A binder at this site had to cover exposed hydrophobic side chains while accommodating the polar backbone of a loop and the basic residues around it. The target was a bacterial polymerase nucleotidyl transferase domain-containing protein, and the starting design was a three-helix minibinder of 63 residues. All structures and binding outcomes described here were computed, and none was measured.

Target sequence: MPTPNSPAIDQTLLTNIVQRLRSAGAPLKVVLFGSQARGDTHIESDLDLLVVEESELPRHQRSPRYYKALAGIFPSKDITVWTPAEIQAWSAVPNAFVTTALREGKILYEKPA

Starting binder sequence: SPYYISDEAFQEDMRLMKEFFRLAKEPNPDKAKLIEIFRKMLKVLPPGNRSYPRSMLRRFERQ

Predicted structure:
């Protein structure tokens, strides 16, 4: 039997994802990118999320609470948390990871100004 | 909080996820074992996190 196909992550689940992230932290923006943003939805396809928030922590220490918030969602999760200052610092580099995610991704949530 | 999960429950969720992927990659995956993984996940997840594995379980049981 081949690997089971998972359903596409529908809008109801995406809304729930945003609610969980907003309960776990203070995101300014949440961006879905990678295979799920392109609609390439196999059970093994990653859930690639960029979260923008203010933080005093080093980048790699910002994500554990968000991984806990998304417990039970089946695709493997790749959650990256960047500050607005870090995004600004890389804004002129067209092939940088964060620049590509912002250009190609789907904005799931953006805090009103 | 409907989203609160203890460290112990989160570690068990991660273990179950790993086991699911391991079983799903076998040449002839055992559907009953995969279904049991989802049932175990529902026992450890907080109420706000149960909709996705519940949806997956329903899909597996109807196929």
């Amino acid at each position: 039997m081949p690997t089971p196909n998972s359903p596409a992550i529908d809008q109801t689940l995406l809304t729930n994802i945003v609610q969980r992230l907003r309960s776990a932290g203070a995101p300014l923006k949440v961006v879905l990118f990678g295979s799920q943003a392109r609609g390439d939805t196999h059970i093994e396809s990653d859930l690639d999320l960029l979260v923008v928030e203010e933080s005093e922590l080093p980048r790699h220490q910002r994500s554990p609470r968000y991984y806990k918030a998304l417990a039970g969602i089946f695709p493997s999760k790749d959650i990256t948390v960047w500050t607005p200052a870090e995004i600004q610092a890389w804004s002129a580099v067209p092939n940088a990871f964060v620049t590509t995610a912002l250009r190609e991704g789907k904005i799931l949530y953006e805090k009103p100004a | 909080s409907p989203y609160y999960i203890s460290d112990e429950a989160f570690q068990e969720d991660m273990r179950l996820m790993k086991e699911f992927f391991r079983l799903a990659k076998e040449p002839n995956p055992d559907k009953a074992k995969l279904i049991e993984i989802f049932r175990k996940m529902l026992k450890v997840l907080p109420p706000g996190n149960r909709s996705y594995p519940r949806s997956m379980l329903r899909r597996f049981e109807r196929q």

Each round applied one or more swaps to the reference, meaning the best design up to that point, and was judged against it. Swaps were always made in the binder.

Round 1 combined N28→R + R59→K. Binder N28 lay in a loop without steady target contact, while R59 in helix 3 rested against target P7. The pair left predicted affinity about as it was, and the starting design remained the reference. R28 also made no steady contact, and K59 only grazed P7, which suggested that close packing there contributed little.

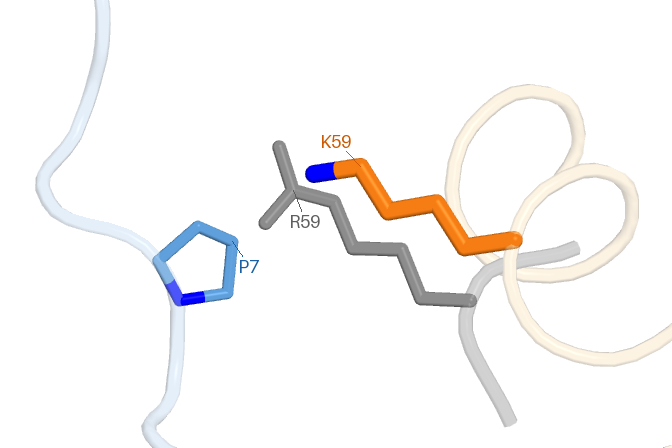
R59→K beside target P7, with the old side chain in gray, the new one in orange and target residues in blue. Each close-up shows one of several predicted models, with close polar atoms joined by dashes; only those that persist from model to model count as bonds in the text.

Round 2 tested Y3→D + D7→Y. Y3, in the binder's N-terminal loop, packed against target R20 and S23, and D7 in helix 1 formed a salt bridge with target K68. Predicted affinity worsened greatly, and the pair was dropped. The variant could not be placed confidently on the target. Loss of the aromatic packing, the charge pair or both could have been responsible.

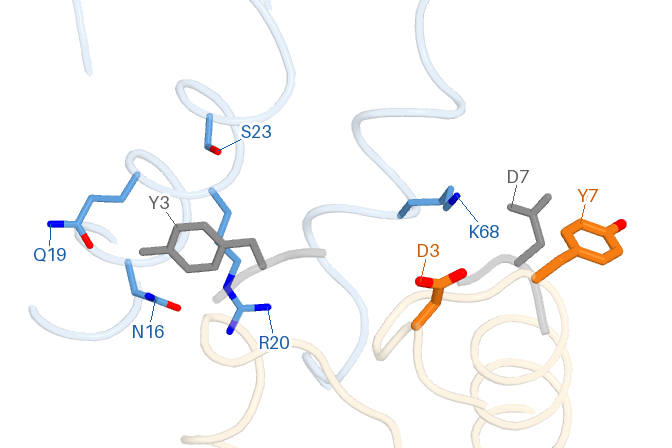
Y3→D + D7→Y, laid onto the reference pose, with target N16, Q19, R20, S23 and K68.

Round 3 introduced F21→N + F38→M. Binder F21 in helix 1 lay against target I43 and F74, and F38 in helix 2 also met F74. The computed verdict was a gain, and this variant became the reference. N21 only brushed F74 and M38 had no steady contact, but binder Y52 gained a hydrogen bond to the backbone of target P7, and binder M56 now reached F74. Removing bulky rings may have let the helices settle better around F74, although this round could not assign credit to either swap.

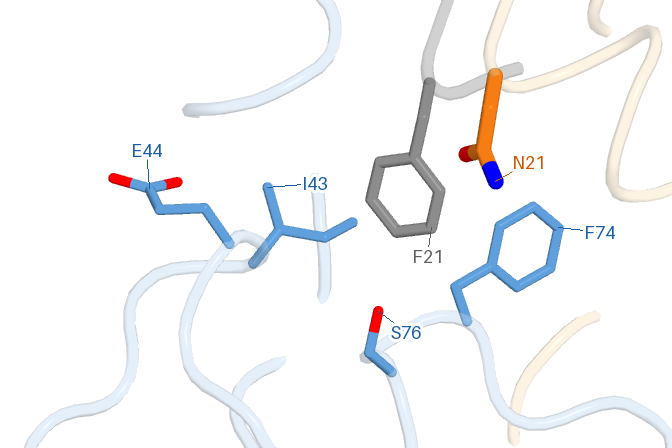
F21→N with target I43, E44, F74 and S76.

Round 4 made the single swap M17→E in helix 1, where methionine had packed against target G72 and F74. The swap greatly improved predicted affinity and was carried forward with N21 and M38. E17 formed a salt bridge with target K77 and a hydrogen bond to the G72 backbone. Binder D13 and N21 gained contacts with target A71 and P75, respectively, while binder Y52 gave up packing on target P7 and gained a hydrogen bond to the F74 backbone. Glutamate probably suited the position because it offered a reach similar to methionine's, with a charged tip to complement the lysine.

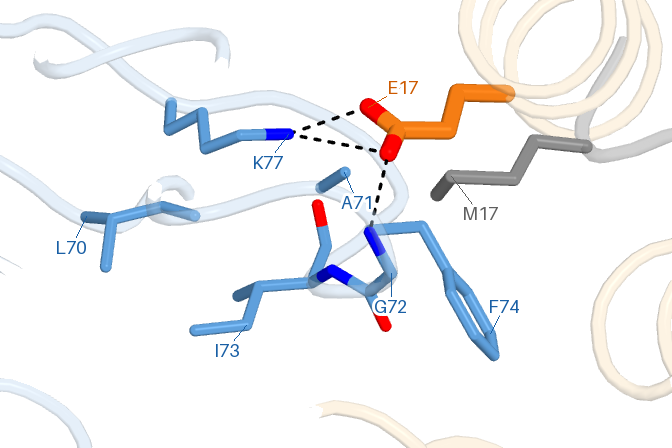
M17→E with target L70, A71, G72, I73, F74 and K77.

Round 5 paired D7→T + P29→Q. Binder D7 held the salt bridge to target K68, whereas the loop residue P29 scarcely reached target M1. Modelled affinity fell sharply, and neither swap was kept. No reliable binding pose emerged. The lost charge pair seemed the likelier cause, but replacing a proline could also have loosened the loop.

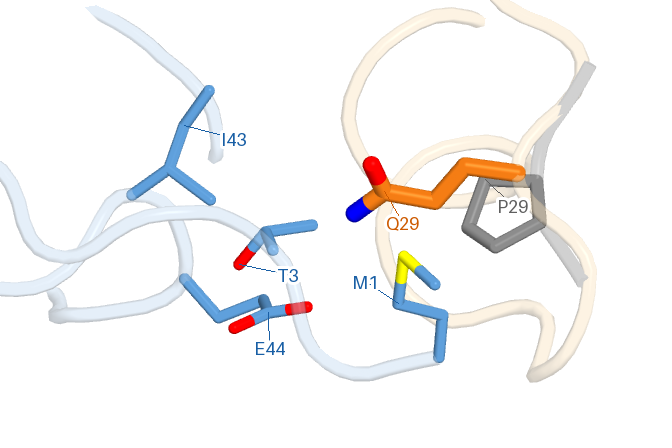
P29→Q, laid onto the reference pose, with target M1, T3, I43 and E44.

Round 6 examined F20→D, at a helix 1 position whose ring covered target I43 and F74. The predicted result was a large loss, so F20 stayed. The variant had no well-defined position on the target. Aspartate probably both removed hydrophobic contact and put a charge where nonpolar neighbours could not compensate for the water it would shed.

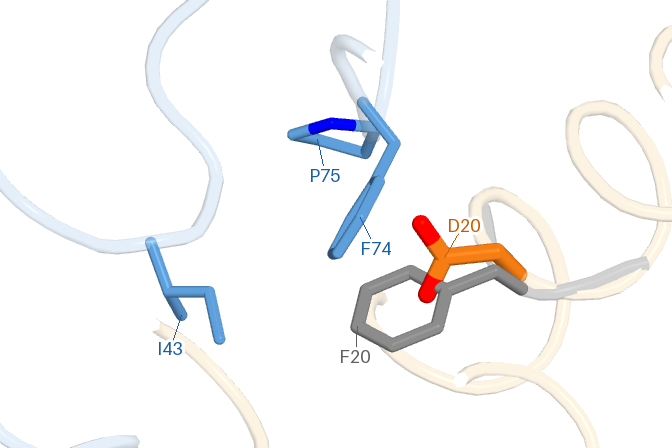
F20→D, laid onto the reference pose, with target I43, F74 and P75.

Round 7 tried E17→W, replacing the glutamate that engaged target K77 and the G72 backbone. The swap greatly weakened predicted affinity, and E17 was retained. The complex could not be modelled with confidence. Tryptophan could not form the salt bridge, and its rigid ring may have crowded a loop that had accommodated the slimmer methionine and glutamate.

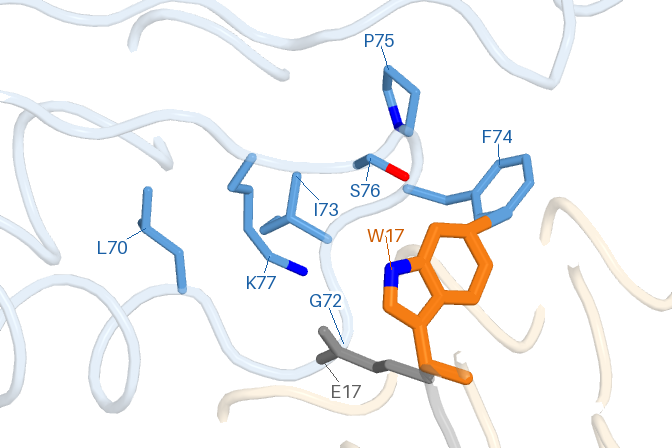
E17→W with target L70, G72, I73, F74, P75, S76 and K77.

Round 8 turned to helix 3 with Y52→A. The tyrosine packed against target L13, I73 and F74 and hydrogen-bonded to the F74 backbone. Computed affinity was far worse, and the reference stood. A52 made only glancing contact with target G72 and F74. Binder M41 gained contact with G72, and the backbone of binder G48 bonded to target R20, but binder N21 and P53 lost their packing on target P75 and G72, respectively. A methyl group was presumably too small to fill the hydrophobic patch, and it offered no substitute for the hydroxyl.

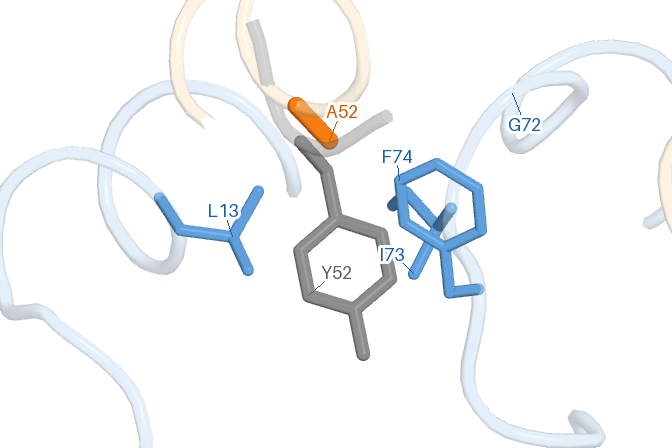
Y52→A with target L13, G72, I73 and F74.

Round 9 tested K43→R at a helix 2 position with no persistent target contact. The computed verdict was neutral, and the swap was not adopted. Arginine likewise found no steady partner, consistent with an exchange of one positive side chain for another outside the interface.

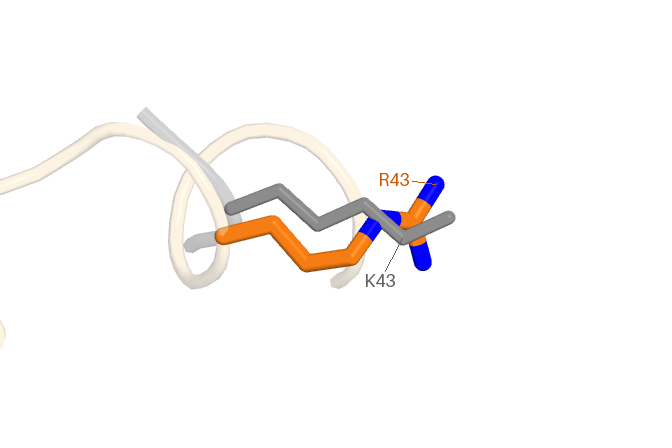
K43→R, with no target residue near enough to be drawn.

Round 10 lengthened a helix 1 side chain through D13→E. The aspartate touched target A71 and hydrogen-bonded to the G72 backbone. The swap weakened predicted affinity and was set aside. E13 kept both contacts, but binder F20 lost target I43, binder N21 lost target P75, and binder Y52 lost its bond to the F74 backbone. In exchange, Y52 reached P75 and binder R59 bonded to the backbone of target N5. The extra methylene may have shifted the binder enough to impair its fit elsewhere.

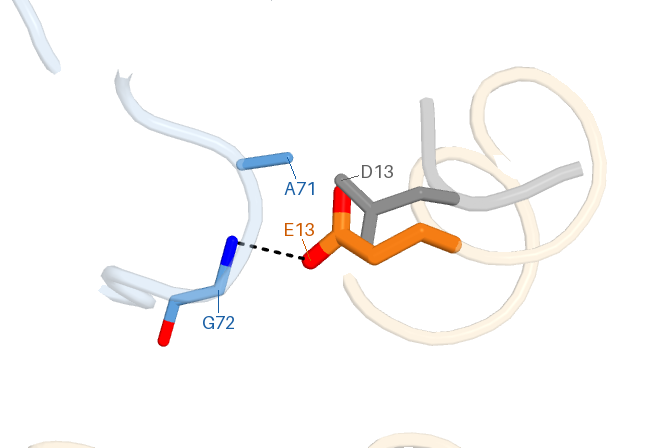
D13→E with target A71 and G72.

Round 11 made D7→T alone, at the helix 1 partner of target K68. Predicted affinity dropped steeply, and D7 was kept. Again no dependable pose was obtained. This swap was therefore sufficient for a large loss without P29→Q, most plausibly because neutral threonine could not replace the salt bridge.

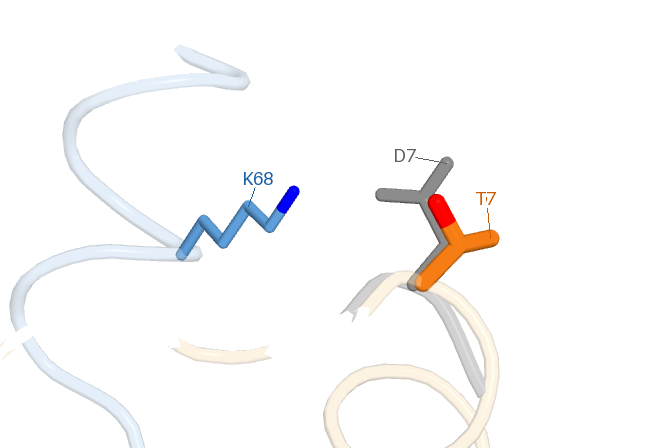
D7→T, laid onto the reference pose, with target K68.

Round 12 applied N21→F, restoring the starting residue where asparagine now rested on target P75. The modelled verdict was a large loss, and N21 remained. F21 packed against target I43, F74 and P75, while binder P53 lost contact with target G72 and binder Q63 with target P4. The ring's own contacts did not explain the result, though its bulk may have displaced the binder's C-terminal region. The comparison favored asparagine over phenylalanine, at least alongside E17 and M38.

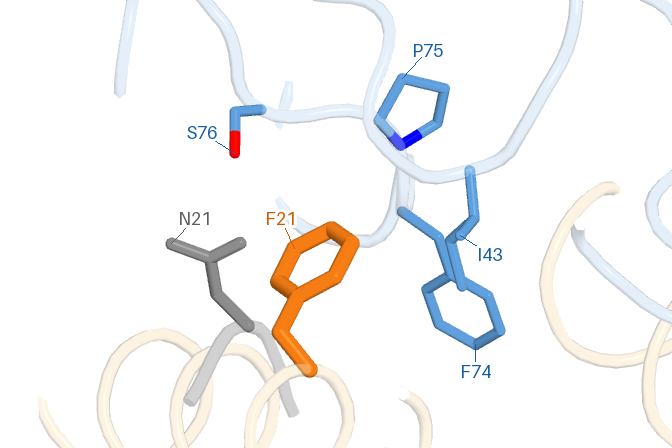
N21→F with target I43, F74, P75 and S76.

Round 13 combined M41→Y + L45→Y. Binder M41 in helix 2 touched target F74, and L45 in the following loop lay over target A71 and G72. The pair greatly weakened expected affinity and was discarded. No binding arrangement was predicted with confidence. Tyrosine may have been too bulky so near the target loop, but the effects of the two swaps could not be separated.

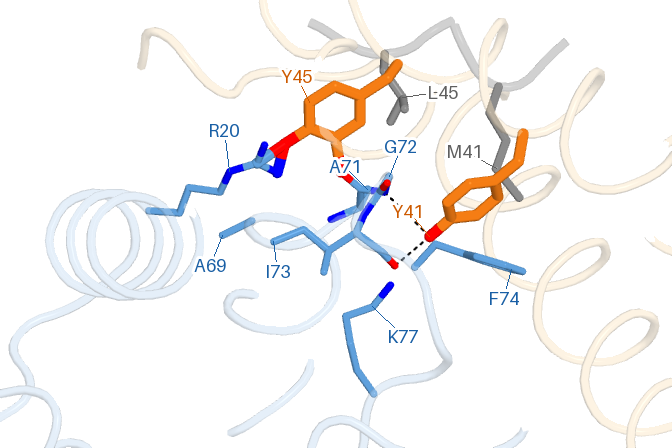
M41→Y + L45→Y with target R20, A69, A71, G72, I73, F74 and K77.

Round 14 introduced A24→L in helix 1, where alanine had no steady target contact. Predicted affinity was roughly maintained, and the reference was unchanged. L24 reached target I43, and binder M41 reached target G72. Binder N21 and Y52 traded roles, with N21 now bonding to the backbone of target F74 and Y52 touching target P75, while binder Y3 lost a hydrogen bond to target Q19. The added packing and these rearrangements may have offset one another.

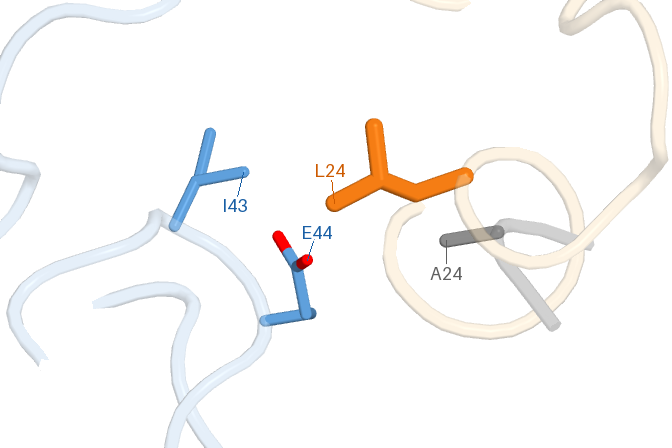
A24→L with target I43 and E44.

Round 15 paired D13→R + Y52→G. Binder D13 engaged target A71 and the G72 backbone, while Y52 covered target L13, I73 and F74 and bonded to the F74 backbone. The prediction was a large loss, and both swaps were rejected. The variant's placement on the target was uncertain. Removing the ring could have sufficed, as it had with alanine, though glycine's flexibility and the long, oppositely charged arginine may have added to the cost.

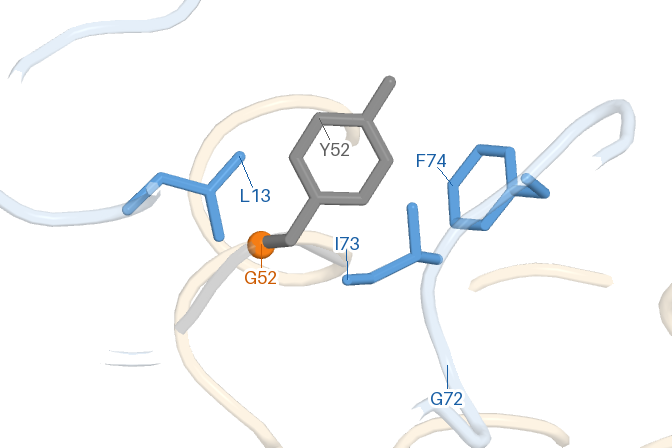
Y52→G, laid onto the reference pose, with target L13, G72, I73 and F74.

Round 16 tested F10→I + L45→Y. Binder F10 in helix 1 sat against target Y67, K68 and A71, and the loop residue L45 against target A71 and G72. The pair sharply reduced predicted affinity and was not kept. No trustworthy pose resulted. Isoleucine may have covered less surface than the ring, and tyrosine may have crowded the target loop. Both variants carrying L45→Y fared poorly, but that swap was never tested alone.

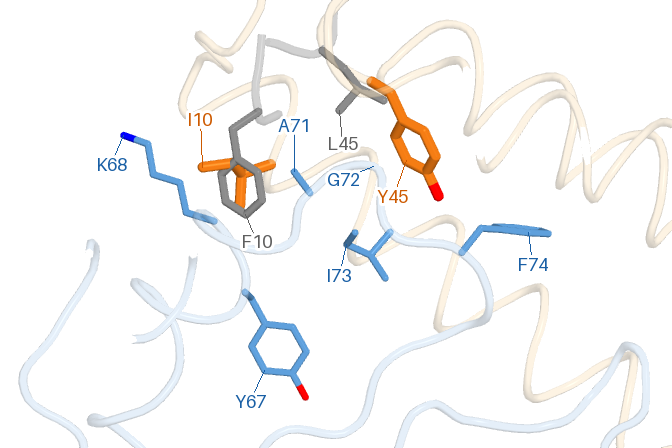
F10→I + L45→Y with target Y67, K68, A71, G72, I73 and F74.

The best design overall was the reference established in round 4, carrying M17→E + F21→N + F38→M. Its interface was modelled with confidence, and it was predicted to bind far better than the starting design.

Final binder sequence: SPYYISDEAFQEDMRLEKEFNRLAKEPNPDKAKLIEIMRKMLKVLPPGNRSYPRSMLRRFERQ

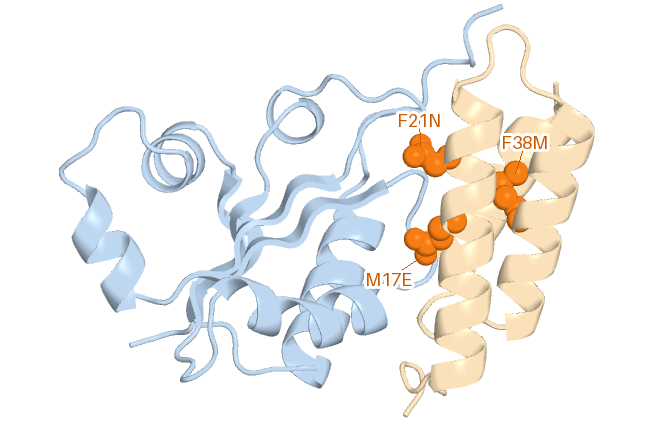
The whole final complex, with the target in pale blue, the binder in pale orange and the side chains that differ from the start as orange spheres.

Taken together, the predictions favored a binder that surrounded the target loop from A71 to P75 with hydrophobic groups and met the flanking lysines with acids. Single swaps supported aspartate at binder position 7 for target K68, glutamate at 17 for target K77, and the shorter aspartate at 13 beside target G72. They also supported phenylalanine at 20 over target I43 and F74, tyrosine at 52 against target L13, I73 and F74, and the small, polar asparagine at 21. Binder Y3, F10, M41 and L45 appeared worth keeping, although they were changed only in pairs. Binder M38 touched F74 in the final model, but its contribution was never isolated.

The swaps tried at binder positions 24, 28, 43 and 59 made little predicted difference. The changes to avoid, on this computed evidence, were removing the acids at 7 and 17, lengthening the one at 13, stripping the rings from 20 and 52, putting phenylalanine at 21, and possibly enlarging 45 to tyrosine.